# An antibody Fv against a tryptophan-bearing loop of a PTS EIIB domain

The most distinctive residue in this site is a tryptophan, set in a short loop between a cysteine and an alanine. It belongs to a PTS EIIB type-1 domain-containing protein from Actinomycetota, and the binder is an antibody Fv with a heavy chain (HC) and a light chain (LC). All structures and binding effects here are computed, not measured, and may be mistaken.

Target: MAEPGTEAGGDASALADRVLELVGGPGNVERLTHCWARVRLVLHDDAAADDDAVAALPGVIMVVRQGGQLQVALKGGPLAVHAVLAQRLRDAGAPT

Starting Fv: VH: DVQLQESGPSLVKPSQTLSLTCSVTGDVSEDRAWSWIRKFPGNRLEYMGYVFNPEEIYYNPSLKSRISITRDTSKNQYYLDLNSVTTEDTATYYCANYSLDYWGQGTLVTVSA VL: DIVLTQSPATLSVTPGNSVSLSCRASQSVDSDVHWYQQKSHESPRLLIKYASILESGIPSRFRGRGRGTRFRLSINSVETEDFGMYFCQQVLDEPVTFGGGTKLEIK

Folding the sequences together gives this model.
Amino acid sequence: MAEPGTEAGGDASALADRVLELVGGPGNVERLTHCWARVRLVLHDDAAADDDAVAALPGVIMVVRQGGQLQVALKGGPLAVHAVLAQRLRDAGAPT
Amino acid sequence: DVQLQESGPSLVKPSQTLSLTCSVTGDVSEDRAWSWIRKFPGNRLEYMGYVFNPEEIYYNPSLKSRISITRDTSKNQYYLDLNSVTTEDTATYYCANYSLDYWGQGTLVTVSA
Amino acid sequence: DIVLTQSPATLSVTPGNSVSLSCRASQSVDSDVHWYQQKSHESPRLLIKYASILESGIPSRFRGRGRGTRFRLSINSVETEDFGMYFCQQVLDEPVTFGGGTKLEIK
Repeated sequence: MAEPGTEAGGDASALADRVLELVGGPGNVERLTHCWARVRLVLHDDAAADDDAVAALPGVIMVVRQGGQLQVALKGGPLAVHAVLAQRLRDAGAPT
Repeated sequence: DVQLQESGPSLVKPSQTLSLTCSVTGDVSEDRAWSWIRKFPGNRLEYMGYVFNPEEIYYNPSLKSRISITRDTSKNQYYLDLNSVTTEDTATYYCANYSLDYWGQGTLVTVSA
Repeated sequence: DIVLTQSPATLSVTPGNSVSLSCRASQSVDSDVHWYQQKSHESPRLLIKYASILESGIPSRFRGRGRGTRFRLSINSVETEDFGMYFCQQVLDEPVTFGGGTKLEIK
């Protein structure tokens, strides 16, 4: 019986890639930050993001729009996903 | 699962550096960030900071000029240094994982002349 | 820093009765409040994340609610193992901060 599992390292990368796709891609991200519990994104075009789809991702507790940010609370905390998002944005030549 | 144990001196003189070690055992494959928290007499808790593998460190701004959190990943040990201590740094010090699911037993450090 | 004020400071209860503990934030923290229990001579134990999400292994007699600035932890039918300190923590803004605690003691 194969459990959909907690995978090392790769879960954060897969989750980050899905989040980035669902918020309109790296070109749509104006600013990426985090707090203790949440990844925080300022987007150029808020309408390009599918908040409900992000909220449905495994490992996402909730999505909140607040203070001009799309905020994603994550079960394992924001650090690993934030690190991957930052790298993807650097690789795409986007501001980090 | 994960066990954490703090160690270090229980008495430190004012102006010296308080140095503690957190030793982590058990299955750490899903935990990449480790926190330090302290509890003052009177039950006030303060989040001090974390270290995240590979490169992120966070310090509470109230401590920023005095605190250092470092690691030796080959030993699964995480270190707290708090310099220039005063009696107001007397507290029980805990290490924990980032999410604060797993805490060490805590170690009381008294700062006294 | 966001200040969390817990009340009452001490709450005396006979086992079997229910209690409600209060945590008030100096500004809105949305639903980003966690609750911890600390029994004598033990480390804190995480009970509830994000105001209302019960952690695995925590008895269902614990329930959290709240949003914004006002949060409550309820314990239905207090058991003798529940006595100890209870702390709230806000996790919306850094530095994350804790309340001063409520001591739950036997009446």

Numbering runs sequentially along each chain, and residues without an HC or LC label are the target's. The tryptophan is W36, with H34, R38 and R40 on nearby strands and L79 and A80 on a helix.

## The helix and the W36 loop

The first variant is HC F52Y, in CDR-H2, where the phenylalanine rests against L79 and A80. Predicted binding is essentially unchanged. The tyrosine keeps L79 but not A80, and its hydroxyl seems to offer nothing useful on this nonpolar patch. The starting design stays.

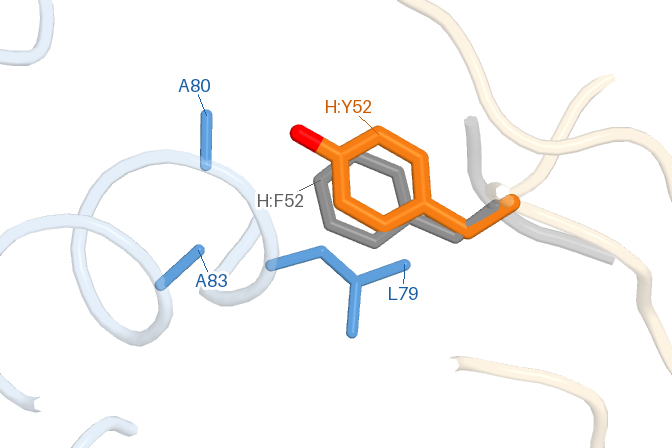
HC F52Y beside L79, A80 and A83, with the old side chain gray, the new one orange and target residues blue. Here and below, any dashes link polar atoms that lie close in one sampled model; the discussion ignores those that don't recur across predictions.

LC E94D shortens a CDR-L3 glutamate that lies against C35 and W36 and hydrogen-bonds to the W36 backbone. The modelled interaction gets stronger, making this the best design so far. Aspartate keeps the hydrogen bond and the C35 contact but no longer packs against W36, while HC F52 gains A83. A shorter side chain may hold the same bond with less flexibility to give up.

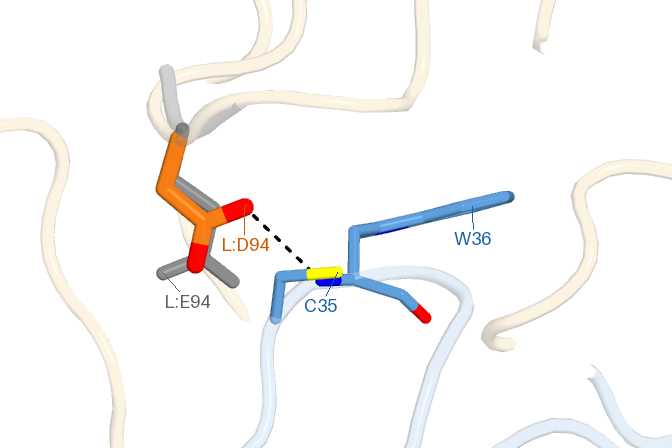
LC E94D next to C35 and W36.

## CDR-H3 and the light-chain loops

Next comes HC R32T/S99V with LC Y50R/D94Y. HC R32 only grazes A8, G9 and A80, and HC S99 grazes W36 and G76. LC Y50 covers A37, I61, M62 and A73, while LC D94 holds C35 and the W36 backbone.

Predicted affinity falls sharply, and the Fv binds in a different modelled pose. HC T32 hydrogen-bonds to the K75 backbone, HC V99 brushes I61, and LC Y94 spreads over H34, C35, W36 and L79. LC R50 reaches V64 and Q66 but sits near the like-charged R38. That repulsion could contribute, though no single change is isolated.

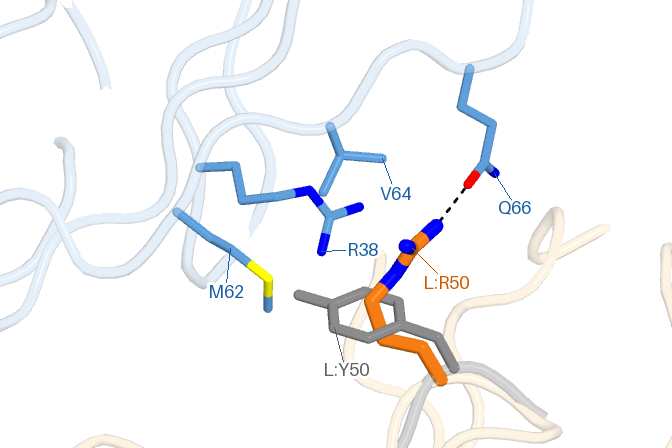
LC Y50R with R38, M62, V64 and Q66, the old binder laid onto the new pose.

Another variant combines HC L100I with LC D93I/D94E/V96R. HC L100 and LC V96 both press on W36, LC D94 bonds to its backbone, and LC D93 has no steady partner in this design. The result is a far poorer predicted binder, with no reliable placement on the target. Putting arginine into the greasy surroundings of W36 is one suspect among several.

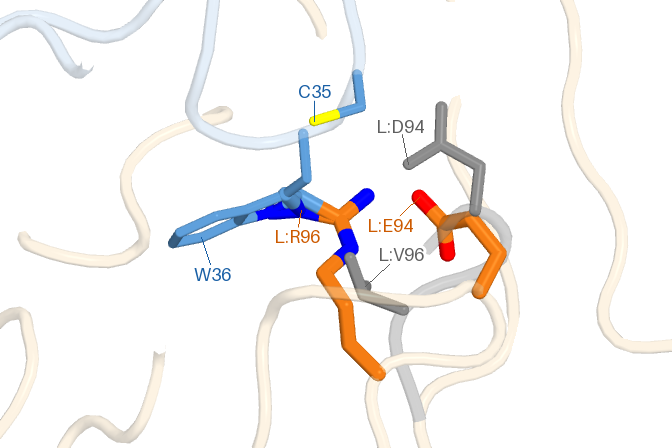
LC D94E/V96R near C35 and W36.

HC S99T adds a methyl group to the CDR-H3 serine that skims W36 and G76. This is computed to be favorable and joins LC E94D in the best design so far. Threonine settles against G76, plausibly filling a small gap beside a residue that has no side chain.

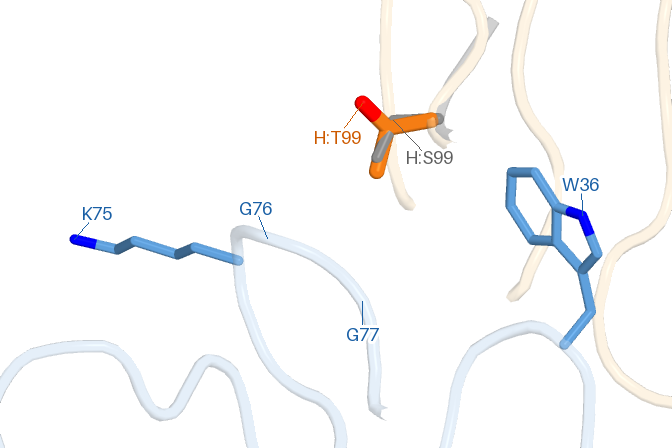
HC S99T alongside W36, K75, G76 and G77.

HC T99F replaces that threonine, and its G76 contact, with an aromatic ring. Predicted binding is greatly reduced, so threonine stays. Phenylalanine meets W36 and G77 instead, and HC F52 loses A83. The space probably accommodates a methyl group, whereas a ring shifts the surrounding fit.

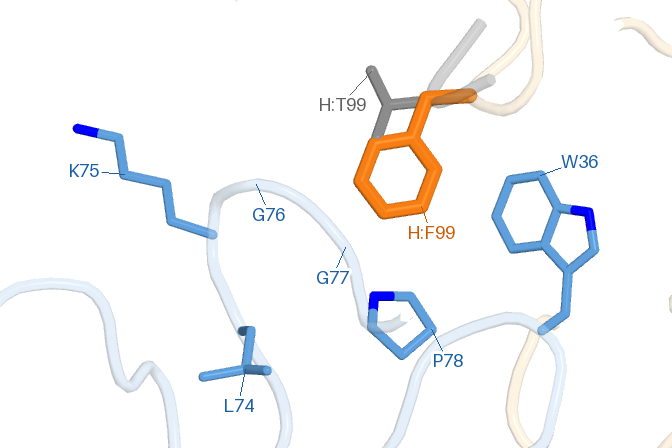
HC T99F with W36 and the stretch from L74 to P78.

LC V91I enlarges a CDR-L3 valine that sits against W36 and A37. Predicted affinity hardly moves, and valine is retained. Isoleucine touches the same residues, although the hydrogen bond from HC Y47 to W36 disappears. The extra carbon appears to be tolerated without adding anything.

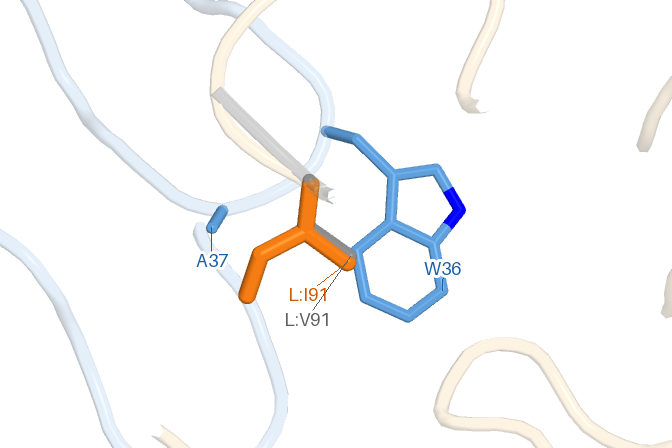
LC V91I beside W36 and A37.

With HC L100D, a leucine lying against W36 becomes an acid. The change is computed to be strongly unfavorable, and no dependable complex emerges. The likely reason is that it removes hydrophobic cover from the indole and puts a charge where shedding water is costly.

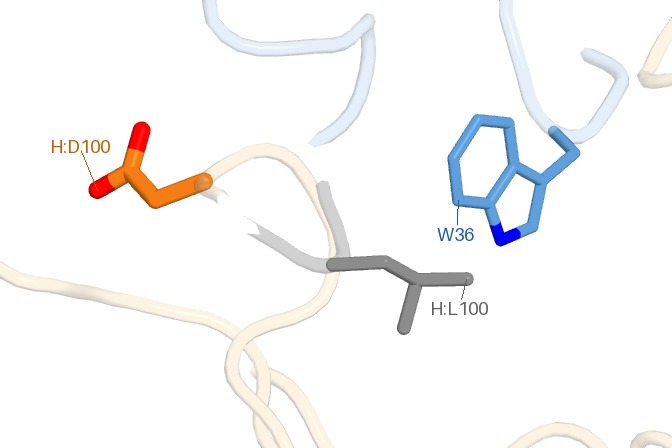
HC L100D near W36, with the variant laid onto the earlier design's pose.

## The heavy-chain rim at H34 and the helix

HC D31E/R32D/E56D/Y58Q alters CDR-H1 and CDR-H2 together. HC E56 hydrogen-bonds to H34, HC R32 just reaches A80, and neither HC D31 nor HC Y58 has a steady contact. Predicted binding is improved, and all four changes carry forward.

HC D56 now packs against H34 as well as bonding to it, and HC Q58 lightly touches the same histidine. HC E31 rests on A80, while HC D32 has no steady partner. Meanwhile HC F52 lets go of A83 and HC T99 of G76, so those contacts look dispensable here. A closer fit around H34 may help, but the credit belongs to the set.

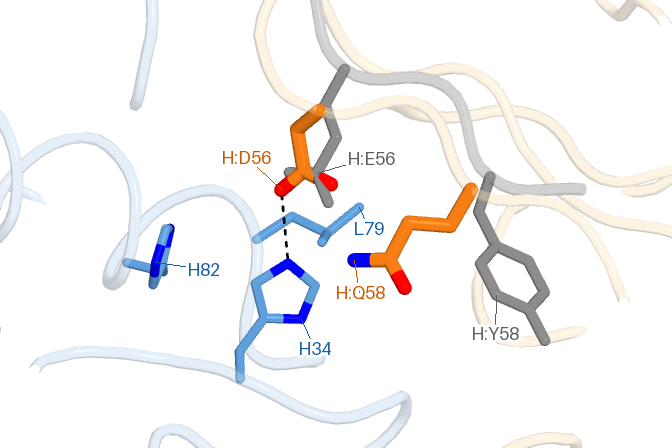
HC E56D/Y58Q with H34, L79 and H82.

The next variant is HC E31W/F52L/Q58Y with LC V91L. In that order, the old residues touch A80, L79, H34 (lightly), and W36 and A37. The modelled interaction gets much weaker. Both leucines keep their predecessors' partners, but neither new aromatic finds a steady one. Hydrogen bonds from HC Y47 to W36 and from LC K49 to the K75 backbone also vanish. These losses may add up, but the blame cannot be divided.

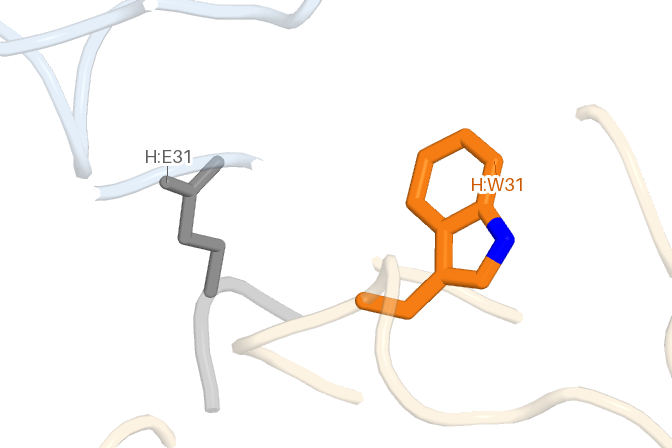
HC E31W with the old binder laid onto the new pose and no target residue close enough to be drawn.

## The tyrosines and their neighbors

HC Q58N/Y98E with LC Y50L/L92V reaches across the interface. HC Y98 bonds to the W36 backbone and lies against W36, P78 and L79, while HC Q58 brushes H34. LC Y50 covers I61, M62 and A73, and LC L92 touches R38 and bonds through its backbone to R40. Predicted affinity falls a long way, and the Fv finds no convincing position. Losing both tyrosine rings is a plausible cause, though the other changes may contribute.

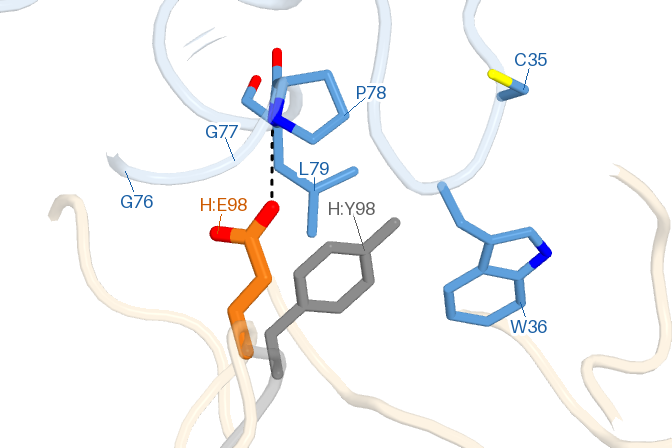
HC Y98E amid C35, W36 and residues G76 to L79.

LC D32E/Y50F/V91I/D94I is confined to one chain. LC D32 forms a salt bridge with R38, LC Y50 covers the I61 patch, LC V91 meets W36 and A37, and LC D94 holds C35 and the W36 backbone. This is a much poorer predicted binder.

The salt bridge and the LC 91 contacts survive, but LC F50 trades M62 and A73 for A37, and LC K49 loses its bond to K75. LC I94 merely skims W36, and its side chain cannot hydrogen-bond. Since LC V91I was neutral alone in an earlier design, the other changes are likelier causes.

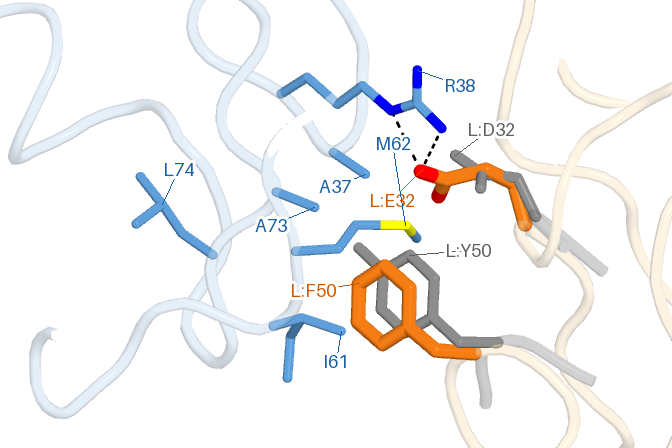
LC Y50F/D32E with A37, R38, I61, M62, A73 and L74.

HC Y50K swaps the CDR-H2 ring lying against L79 for lysine. Predicted binding is heavily reduced. Lysine only glances off H34 and L79. Although LC Y50 gains A37, the HC Y47 bond to W36, the LC L92 bond to R40 and the LC D94 contact with C35 all go. A flexible, charged chain seems a poor substitute for a flat surface against leucine.

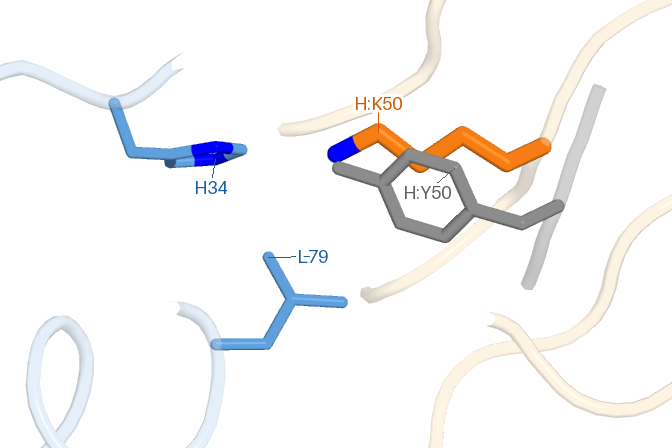
HC Y50K near H34 and L79.

HC Y98P changes only the tyrosine that spans W36, P78 and L79 and bonds to the W36 backbone. The computed effect is severely unfavorable, leaving no trustworthy pose. Proline offers neither the ring's reach nor its hydroxyl, and may also distort CDR-H3.

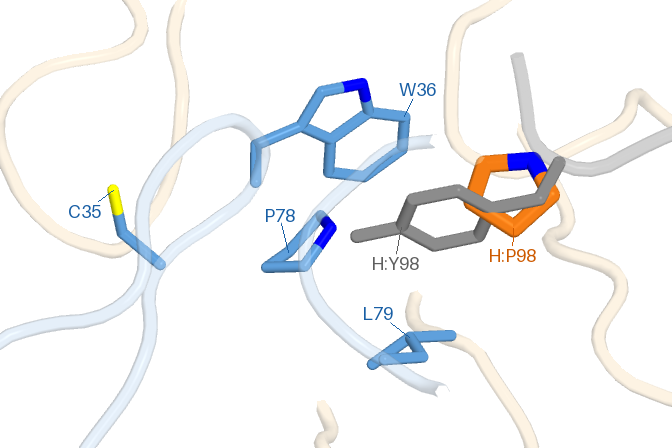
HC Y98P with C35, W36, P78 and L79.

LC Y50G removes the side chain covering I61, M62 and A73. The modelled interaction becomes far weaker. Glycine makes no steady contact, HC Y47 comes away from W36, and LC K49 loses the K75 backbone. The ring probably both covers this hydrophobic patch and steadies the wider interface.

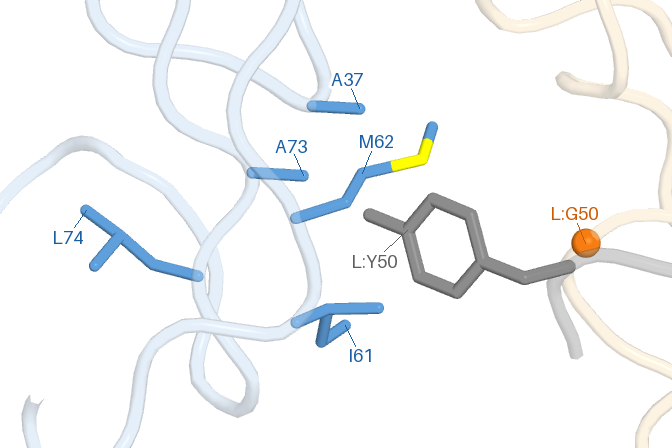
LC Y50G facing A37, I61, M62, A73 and L74.

## What the site asks of a binder

The best design overall carries HC D31E/R32D/E56D/Y58Q/S99T and LC E94D. It is a far better predicted binder than the start, with a confidently modelled interface.

Final Fv: VH: DVQLQESGPSLVKPSQTLSLTCSVTGDVSEEDAWSWIRKFPGNRLEYMGYVFNPEDIQYNPSLKSRISITRDTSKNQYYLDLNSVTTEDTATYYCANYTLDYWGQGTLVTVSA VL: DIVLTQSPATLSVTPGNSVSLSCRASQSVDSDVHWYQQKSHESPRLLIKYASILESGIPSRFRGRGRGTRFRLSINSVETEDFGMYFCQQVLDDPVTFGGGTKLEIK

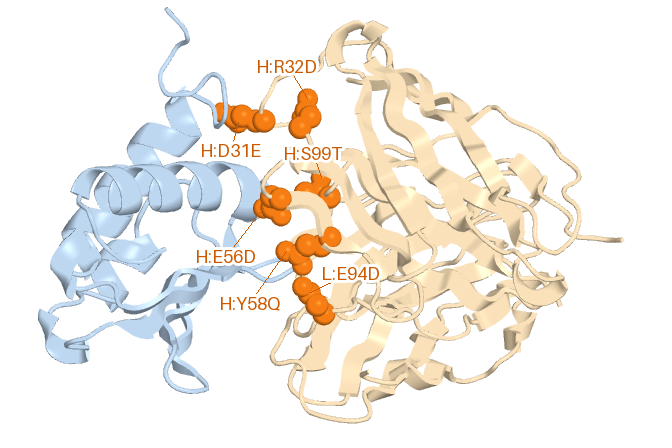
The final complex, with the target pale blue, the binder pale orange and side chains that differ from the start as orange spheres.

The predictions favor enclosing W36 in aromatic and aliphatic side chains: HC Y47, Y98 and L100, and LC H34, V91 and V96. Its backbone takes hydrogen bonds from HC Y98 and LC D94, where aspartate does better than glutamate. The flanking hydrophobic patches suit rings, with HC Y50 and F52 on L79 and LC Y50 on I61, M62 and A73. Single changes give the clearest support for keeping HC Y50, Y98 and L100 and LC Y50.

At the polar edges, the favored design places LC D30 and D32 against R38, HC D56 against H34, the LC L92 backbone against R40 and LC K49 against the K75 backbone. HC 99 suits a small residue such as threonine. The predictions argue against a large ring there, against charge at HC 100 or HC 50, and against stripping away the tyrosines that flank W36.